# Tuning a minibinder against a plasmid maintenance system killer protein

The starting design is a helical minibinder of 79 residues that rests its first and fourth helices against a plasmid maintenance system killer protein from Micrococcales. All structures and changes in binding described here are predictions, not measurements.

Target sequence: MEVLYSDKKLRQICTSDKAMRKAHPEPIPKNLRNRIKQLESALVVADVLDGLGKWHPLTGRGVLVYGASLSANYRLVVQFSETGSSCTAEVQSIEDYH

Starting binder sequence: SKKKEKKMRMLLERMKKLLKKMPPPFRKFYDLLKAGKFTEKDLEDLKALMKKLAKTEKEARMYNRFYEKVKVYAALQKQ

The predicted pose of the binder on its target:
């Protein structure tokens, strides 16, 4: 599906190997690459949610907002949109679970 | 458009792969969809069939992946 980013710095961290490794130690860069591949290859939101990454709803943050594991302490936050024929994923943050 | 046609082809390919692991009654919805004969009634019937036949959470998730692809494909056909 189409992958969008909430800001330019986050896009750089999620799409540049140099930027992601500078921002975070392993295993976050490895898992982040895998999460972005999941989003890009999916045709519908269920393809992502049924995949690896412990995808879980963040019900307090709105409709179709999900977290996925990047490490023991960090998660990727993504907002999905399903409107008719369109499926998009907006990457919103990399967060500490706390 | 070429992007729309590619997406529709990819959706059909993914649905066909899922059908190999699904009970035979699901195939008629794929055939109706591919023929351009899929209706809102067919979507309701598909949803009912999923609930009837899913015995495990794994089956329910697999059937839901098929269902969501059918919805997107049908929406693309109407454009």
């Amino acid at each position: 599906m189409e992958v969008l980013y909430s800001d330019k710095k986050l896009r750089q961290i999620c799409t540049s190997d140099k930027a992601m490794r500078k921002a975070h130690p392993e295993p976050i860069p490895k898992n982040l690459r895998n999460r972005i591949k999941q989003l890009e290859s999916a045709l519908v939101v269920a393809d992502v949610l049924d995949g690896l990454g412990k995808w879980h709803p963040l019900t307090g943050r709105g409709v179709l907002v999900y977290g996925a594991s990047l490490s023991a302490n960090y998660r990727l936050v993504v907002q999905f949109s399903e409107t008719g024929s369109s499926c998009t994923a907006e990457v919103q943050s990399i967060e500490d679970y706390h | 458009s070429k992007k729309k046609e590619k997406k529709m082809r990819m959706l059909l390919e993914r649905m066909k792969k899922l059908l190999k692991k699904m009970p035979p009654p699901f195939r008629k919805f794929y055939d109706l969809l591919k023929a351009g004969k899929f209706t809102e009634k067919d979507l309701e019937d598909l949803k009912a069939l999923m609930k009837k036949l899913a015995k495990t959470e794994k089956e329910a998730r697999m059937y839901n992946r098929f269902y969501e692809k059918v919805k997107v494909y049908a929406a693309l056909q109407k454009q």

On binder helix 1, Met10, Leu11 and Arg14 gather around target Leu43, while Lys7 hydrogen-bonds to the backbone of target Ser85. On helix 4, Arg61, Arg65, Glu68 and Lys69 face a partly nonpolar, partly acidic target patch of Val44, Ala46, Asp47 and Asp50. Farther along, binder Val72, Ala75, Leu76 and Gln79 meet the target loop containing Gly84 and Ser85.

Each round mutates the parent sequence, meaning the best binder so far, and is judged against it.

## 1. What does p.Leu76Ser do?

Computed binding goes down sharply. Leu76, late in binder helix 4, lies against target Ser85, and with serine in its place the binder cannot be reliably positioned. The likely cause is that a small polar side chain removes nonpolar bulk that supports this end of the interface.

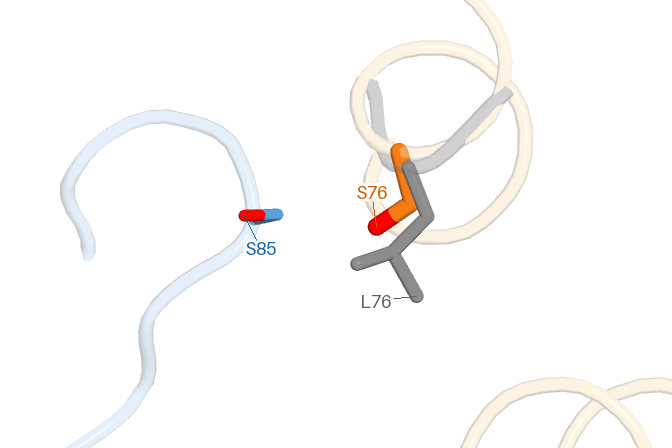
The p.Leu76Ser variant is laid onto the parent's pose near target Ser85, with the old side chain in gray, the new one in orange and the target in blue. Throughout, dashed lines are the polar contacts of just the one model drawn; a bond that most other predictions lack is treated as absent in the text.

## 2. How does p.Leu11Glu + p.Glu68Asp fare?

The pair is predicted to be very damaging. In the parent sequence, Leu11 on helix 1 touches target Leu43, and Glu68 on helix 4 contacts target Val44 and Ala46, hydrogen-bonding to the latter's backbone. The variant has no dependable placement. Glutamate puts a charge into a hydrophobic contact, and aspartate may be too short to reach the backbone, but their effects cannot be separated.

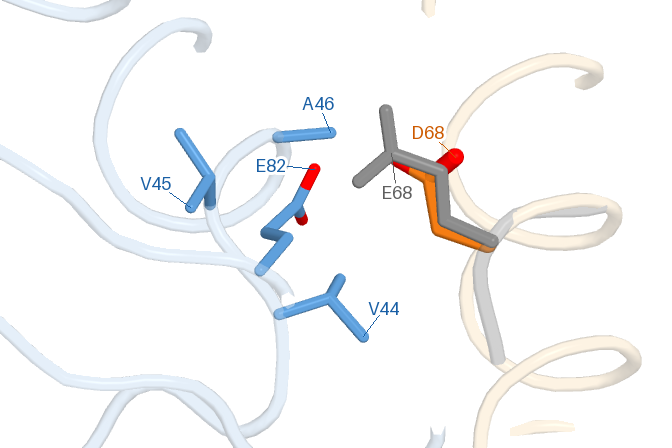
The p.Glu68Asp mutation is overlaid on the parent's pose beside target Val44, Val45, Ala46 and Glu82.

## 3. What happens with p.Leu76Ile?

This variant is predicted to bind better and becomes the parent sequence. Isoleucine rests against target Ser85 just as leucine does, so the contacts do not explain the gain. Taken with the serine result, it suggests that the position suits a sizable hydrophobic side chain, with isoleucine's branching perhaps fitting more snugly.

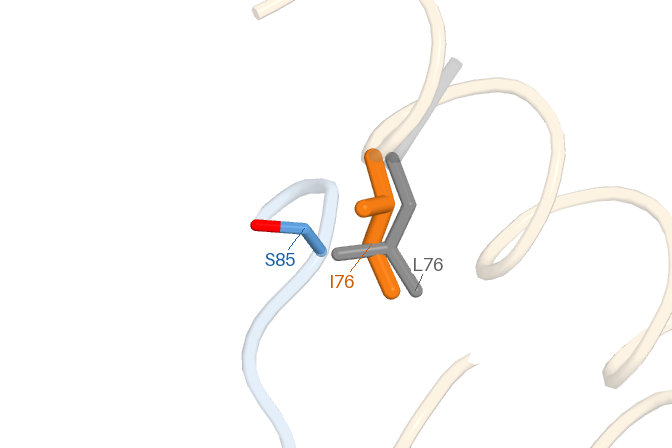
The p.Leu76Ile mutation is shown next to target Ser85.

## 4. What is the effect of p.Arg65His?

It is computed to be strongly unfavorable. Arg65 on binder helix 4 touches target Ala46 and forms a salt bridge with target Asp50, whereas the histidine variant yields no trustworthy arrangement of the complex. Histidine is shorter and mostly neutral, and with these neighbors it may be unable to make up for the lost charge pairing.

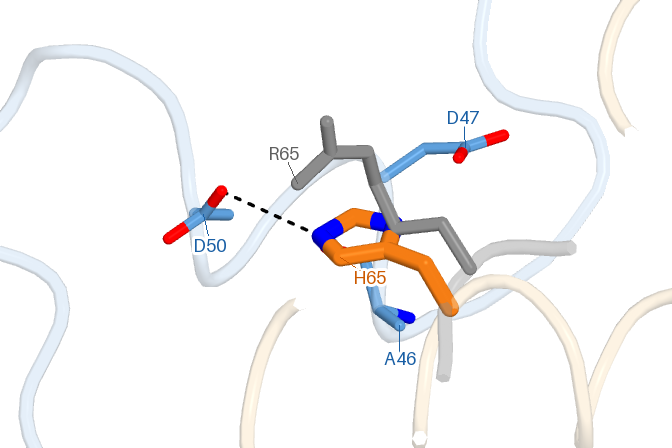
The p.Arg65His mutation appears with target Ala46, Asp47 and Asp50.

## 5. What comes of p.Glu68Gln + p.Lys69Tyr?

Computed binding goes up greatly, and both helix 4 mutations join Ile76 in the parent sequence. Binder Glu68 holds a negative charge close to target Glu82. Glutamine removes that charge, keeps the hydrogen bond to the backbone of target Ala46 and adds one to that of Val45; its amide can both donate and accept.

At position 69, tyrosine retains lysine's contact with target Val44 and trades the salt bridge to target Asp47 for close contact and a hydrogen bond. Binder Arg14 and Arg65 now form salt bridges with Asp47. Less repulsion and a richer polar network plausibly explain the gain, though neither mutation can be credited alone.

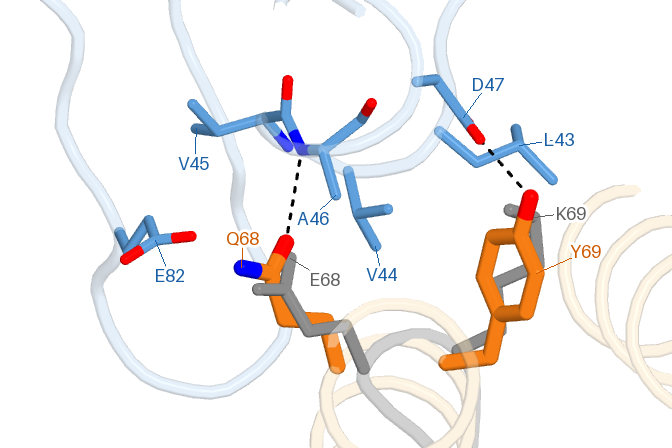
The p.Glu68Gln + p.Lys69Tyr pair is shown among target Leu43, Val44, Val45, Ala46, Asp47 and Glu82.

## 6. How does p.Arg65Lys + p.Ala75Val compare?

The variant is predicted to bind worse. Lysine at binder position 65 keeps the contact with target Ala46 and the salt bridge to Asp50, but loses the bridge to Asp47, perhaps because its compact amine spans less than arginine's broad tip. Val75 meets target Gly84 and Ser85 as alanine does, with more bulk. Either mutation could be responsible.

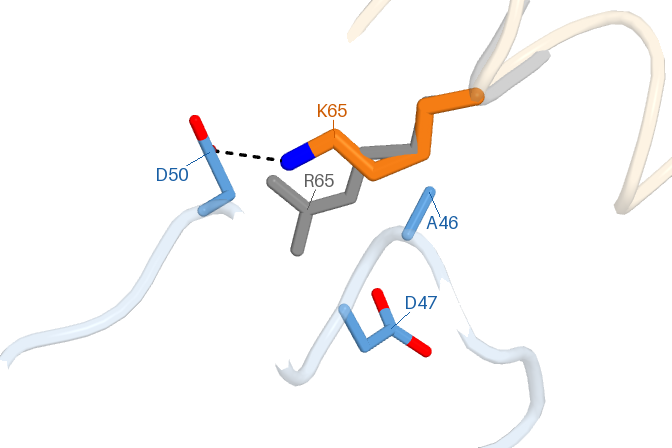
The p.Arg65Lys mutation is drawn with target Ala46, Asp47 and Asp50.

## 7. What does p.Arg65Gln + p.Val72Ile change?

Computed binding goes down steeply. Binder Gln65 still touches target Ala46, but offers a hydrogen bond to Asp47 in place of the salt bridges to Asp47 and Asp50. Farther along helix 4, Ile72 keeps valine's contact with target Ser85, while binder Ala75 loses touch with target Gly84. Weaker charge pairing and a nudge away from the loop may both contribute.

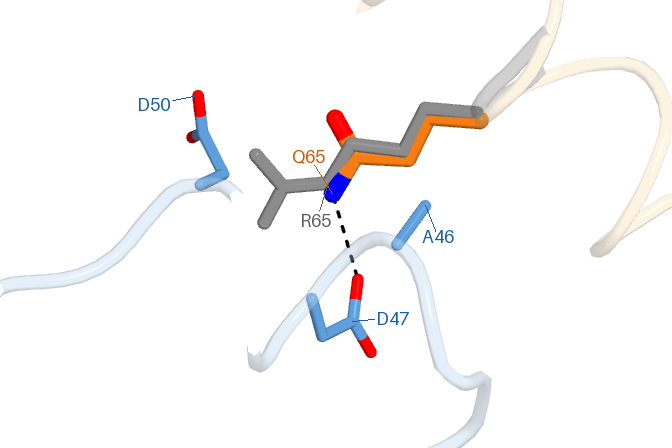
The p.Arg65Gln mutation is seen beside target Ala46, Asp47 and Asp50.

## 8. What follows from p.Gln68Met?

The mutation is predicted to be damaging. Methionine lies against target Val44 and Glu82, but gives up glutamine's hydrogen bonds to the backbone of target Val45 and Ala46. Since the side chains are similar in size, the polar tip seems to be what counts here.

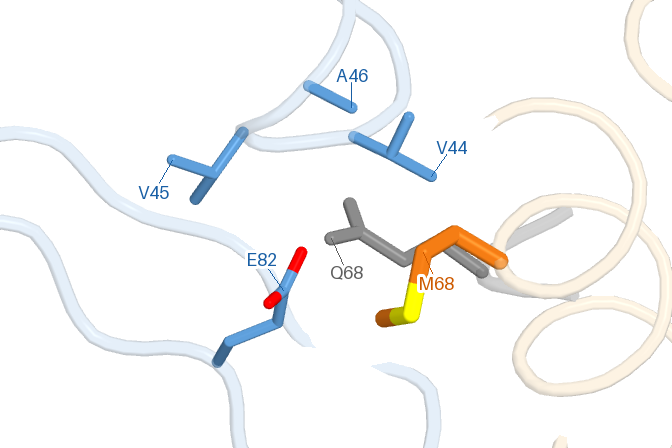
The p.Gln68Met mutation is shown with target Val44, Val45, Ala46 and Glu82.

## 9. How does p.Leu11Val + p.Tyr69Phe turn out?

The combination is computed to be highly unfavorable. Valine shortens the helix 1 side chain that reaches target Leu43, and phenylalanine lacks the hydroxyl with which binder Tyr69 can hydrogen-bond to target Asp47. The variant's position on the target is too uncertain to read contacts from, and either loss might be to blame.

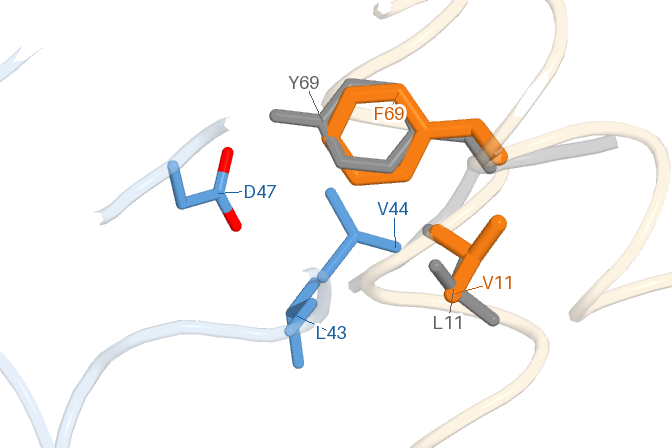
The p.Leu11Val + p.Tyr69Phe pair appears with target Leu43, Val44 and Asp47.

## 10. What does p.Arg61Thr do?

Computed binding goes down. Arg61 on binder helix 4 only grazes target Asp50, and threonine actually makes fuller contact with it. Elsewhere, however, binder Arg65 leaves target Ala46, and binder Gln68 loses its hydrogen bonds to the target backbone. The helix may settle differently, so that a local gain costs more valuable contacts nearby.

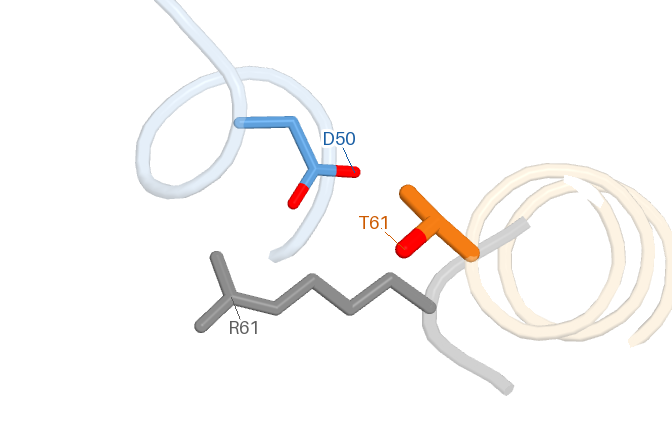
The p.Arg61Thr mutation is drawn next to target Asp50.

## 11. What happens with p.Arg65Leu + p.Tyr69Arg?

This variant is predicted to bind much worse. Binder Leu65 touches target Ala46 and Asp47 but cannot form arginine's salt bridges. Arg69 stays against target Val44 and replaces tyrosine's hydrogen bond to Asp47 with a salt bridge. Binder Val72 gains contact with Val44, while Gln68 loses its bonds to the target backbone. Moving the positive charge along the helix apparently does not substitute for the parent's polar network.

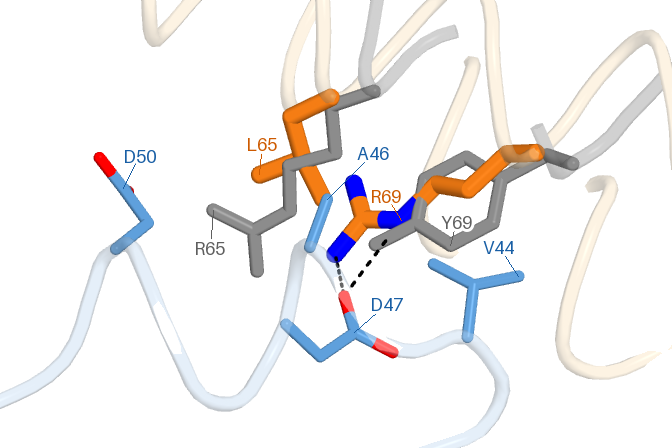
The p.Arg65Leu + p.Tyr69Arg pair is shown with target Val44, Ala46, Asp47 and Asp50.

## 12. What is the effect of p.Ala48Ile?

It is predicted to be tolerated, with computed binding essentially unchanged, and the parent sequence stays as it is. Position 48 lies on binder helix 3, where neither alanine nor isoleucine makes lasting contact with the target, which probably explains the indifference.

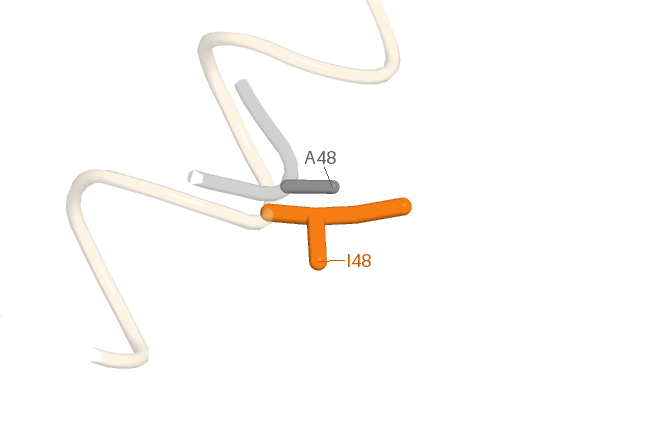
The p.Ala48Ile mutation is shown with no target residue near enough to draw.

## 13. How does p.Ala75Thr fare?

The mutation is computed to be unfavorable. Both side chains sit against target Gly84 and Ser85, so the contacts offer no clear reason. Threonine, like the valine of round 6, is branched close to the backbone, and may crowd the target loop or suit the binder's helix less well than alanine.

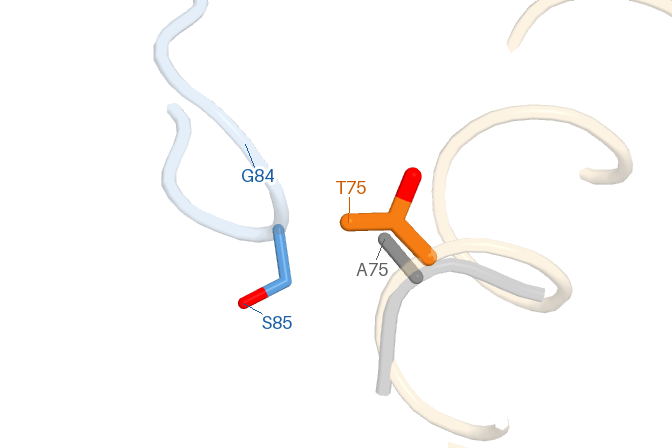
The p.Ala75Thr mutation appears beside target Gly84 and Ser85.

## 14. What does p.Tyr69Arg do on its own?

Computed binding goes down by a wide margin. Binder Tyr69 lies against target Val44 and Asp47 and hydrogen-bonds to the latter; with arginine, no convincing docked arrangement emerges. A positive charge might seem a natural partner for aspartate, but this spot appears to prefer a rigid ring with a polar tip. This mutation could account for much of the drop in round 11.

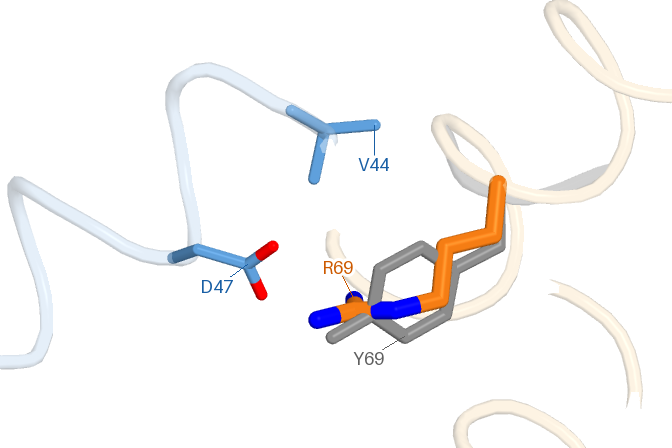
The p.Tyr69Arg variant is laid onto the parent's pose near target Val44 and Asp47.

## 15. What does p.Arg65Gln do on its own?

It is predicted to be damaging. As in round 7, glutamine keeps the contact with target Ala46 and hydrogen-bonds to Asp47, but the salt bridges are gone and it does not engage Asp50. The drop is smaller this time, which suggests that p.Val72Ile adds a cost of its own in that pair.

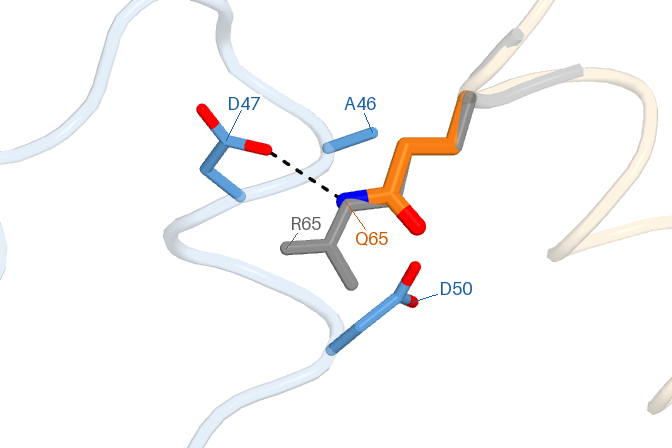
The p.Arg65Gln mutation is drawn with target Ala46, Asp47 and Asp50.

## 16. What comes of p.Met10Lys + p.Tyr69Phe?

The variant is predicted to bind far worse. Lysine puts a charge where Met10 on binder helix 1 meets the hydrophobic target Leu43, and phenylalanine again removes the hydroxyl facing target Asp47. No reliable binding geometry is found. Both rounds with Phe69 go badly, but each also alters a partner of Leu43, so the hydroxyl's own worth remains unsettled.

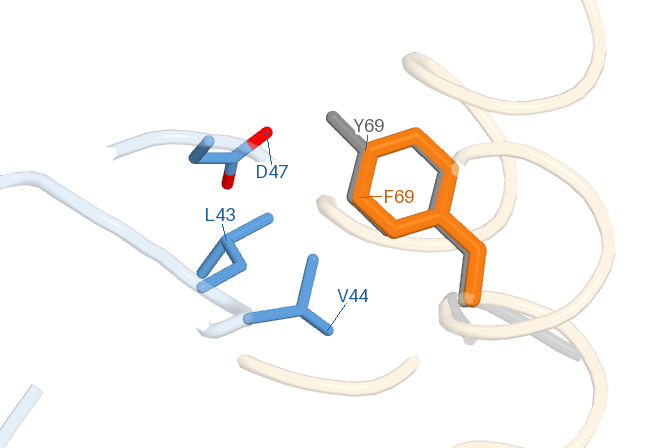
The p.Tyr69Phe mutation is seen with target Leu43, Val44 and Asp47.

## 17. What does p.Arg65His do in the current parent sequence?

It is predicted to be advantageous and is carried forward. Histidine keeps arginine's contact with target Ala46 and replaces the salt bridges with hydrogen bonds to both Asp47 and Asp50. Binder Val72 also gains contact with target Val44. Lysine, glutamine and leucine each fail to bond with both aspartates, so reaching the pair may matter more than carrying a charge.

The same mutation is computed to be strongly unfavorable in round 4. The parents differ only by Gln68 and Tyr69, which may hold the helix where the shorter histidine can reach its partners.

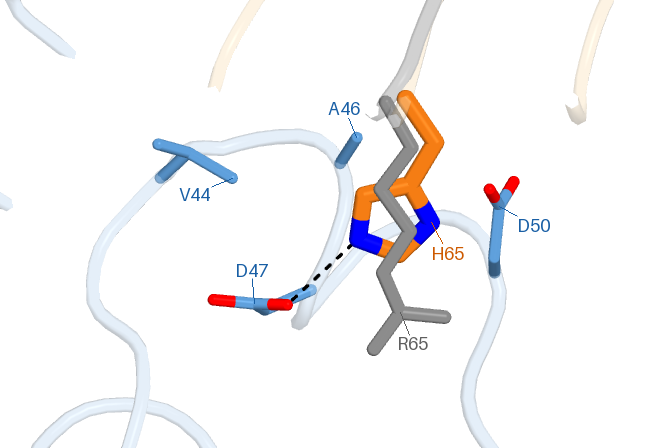
The p.Arg65His mutation is shown with target Val44, Ala46, Asp47 and Asp50.

## Which design comes out best?

The best design carries p.Arg65His + p.Glu68Gln + p.Lys69Tyr + p.Leu76Ile. It is predicted to bind far better than the starting design, and its interface is modelled with confidence.

Final binder sequence: SKKKEKKMRMLLERMKKLLKKMPPPFRKFYDLLKAGKFTEKDLEDLKALMKKLAKTEKEARMYNHFYQYVKVYAAIQKQ

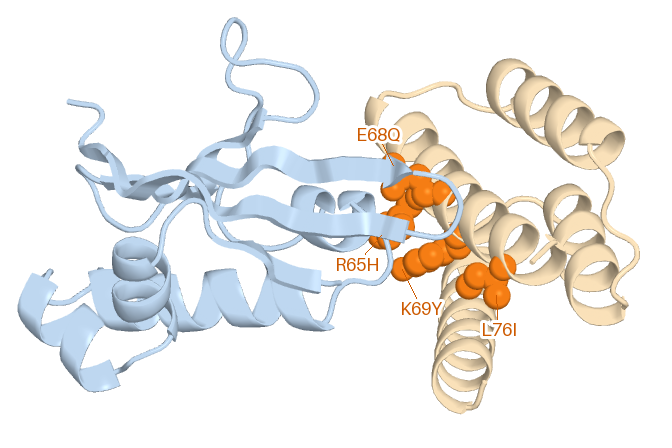
The whole final complex is shown with the target in pale blue, the binder in pale orange and the side chains that differ from the start as orange spheres.

## What does this target want from a binder?

Facing target Val44 through Asp50, the predictions favor well-placed hydrogen bonds from binder helix 4: a neutral amide at 68 for the target backbone, tyrosine at 69 for Val44 and Asp47, and a side chain at 65 that engages both Asp47 and Asp50. Histidine does best there with Gln68 and Tyr69 present, and arginine is preferred without them.

On either side, they favor keeping nonpolar contacts. Binder Met10 and Leu11 cover target Leu43, although neither is mutated alone, and Arg14 joins them while pairing with target Asp47. Against the target's Gly84 and Ser85 loop, the preferred binder residues are valine at 72, a small alanine at 75 and a bulkier isoleucine at 76.

The predictions argue against serine at 76, methionine at 68, arginine at 69, glutamine at 65 and threonine at 61 or 75. More tentatively, they discourage charges beside target Leu43, an acid near target Glu82 and extra bulk at binder position 72.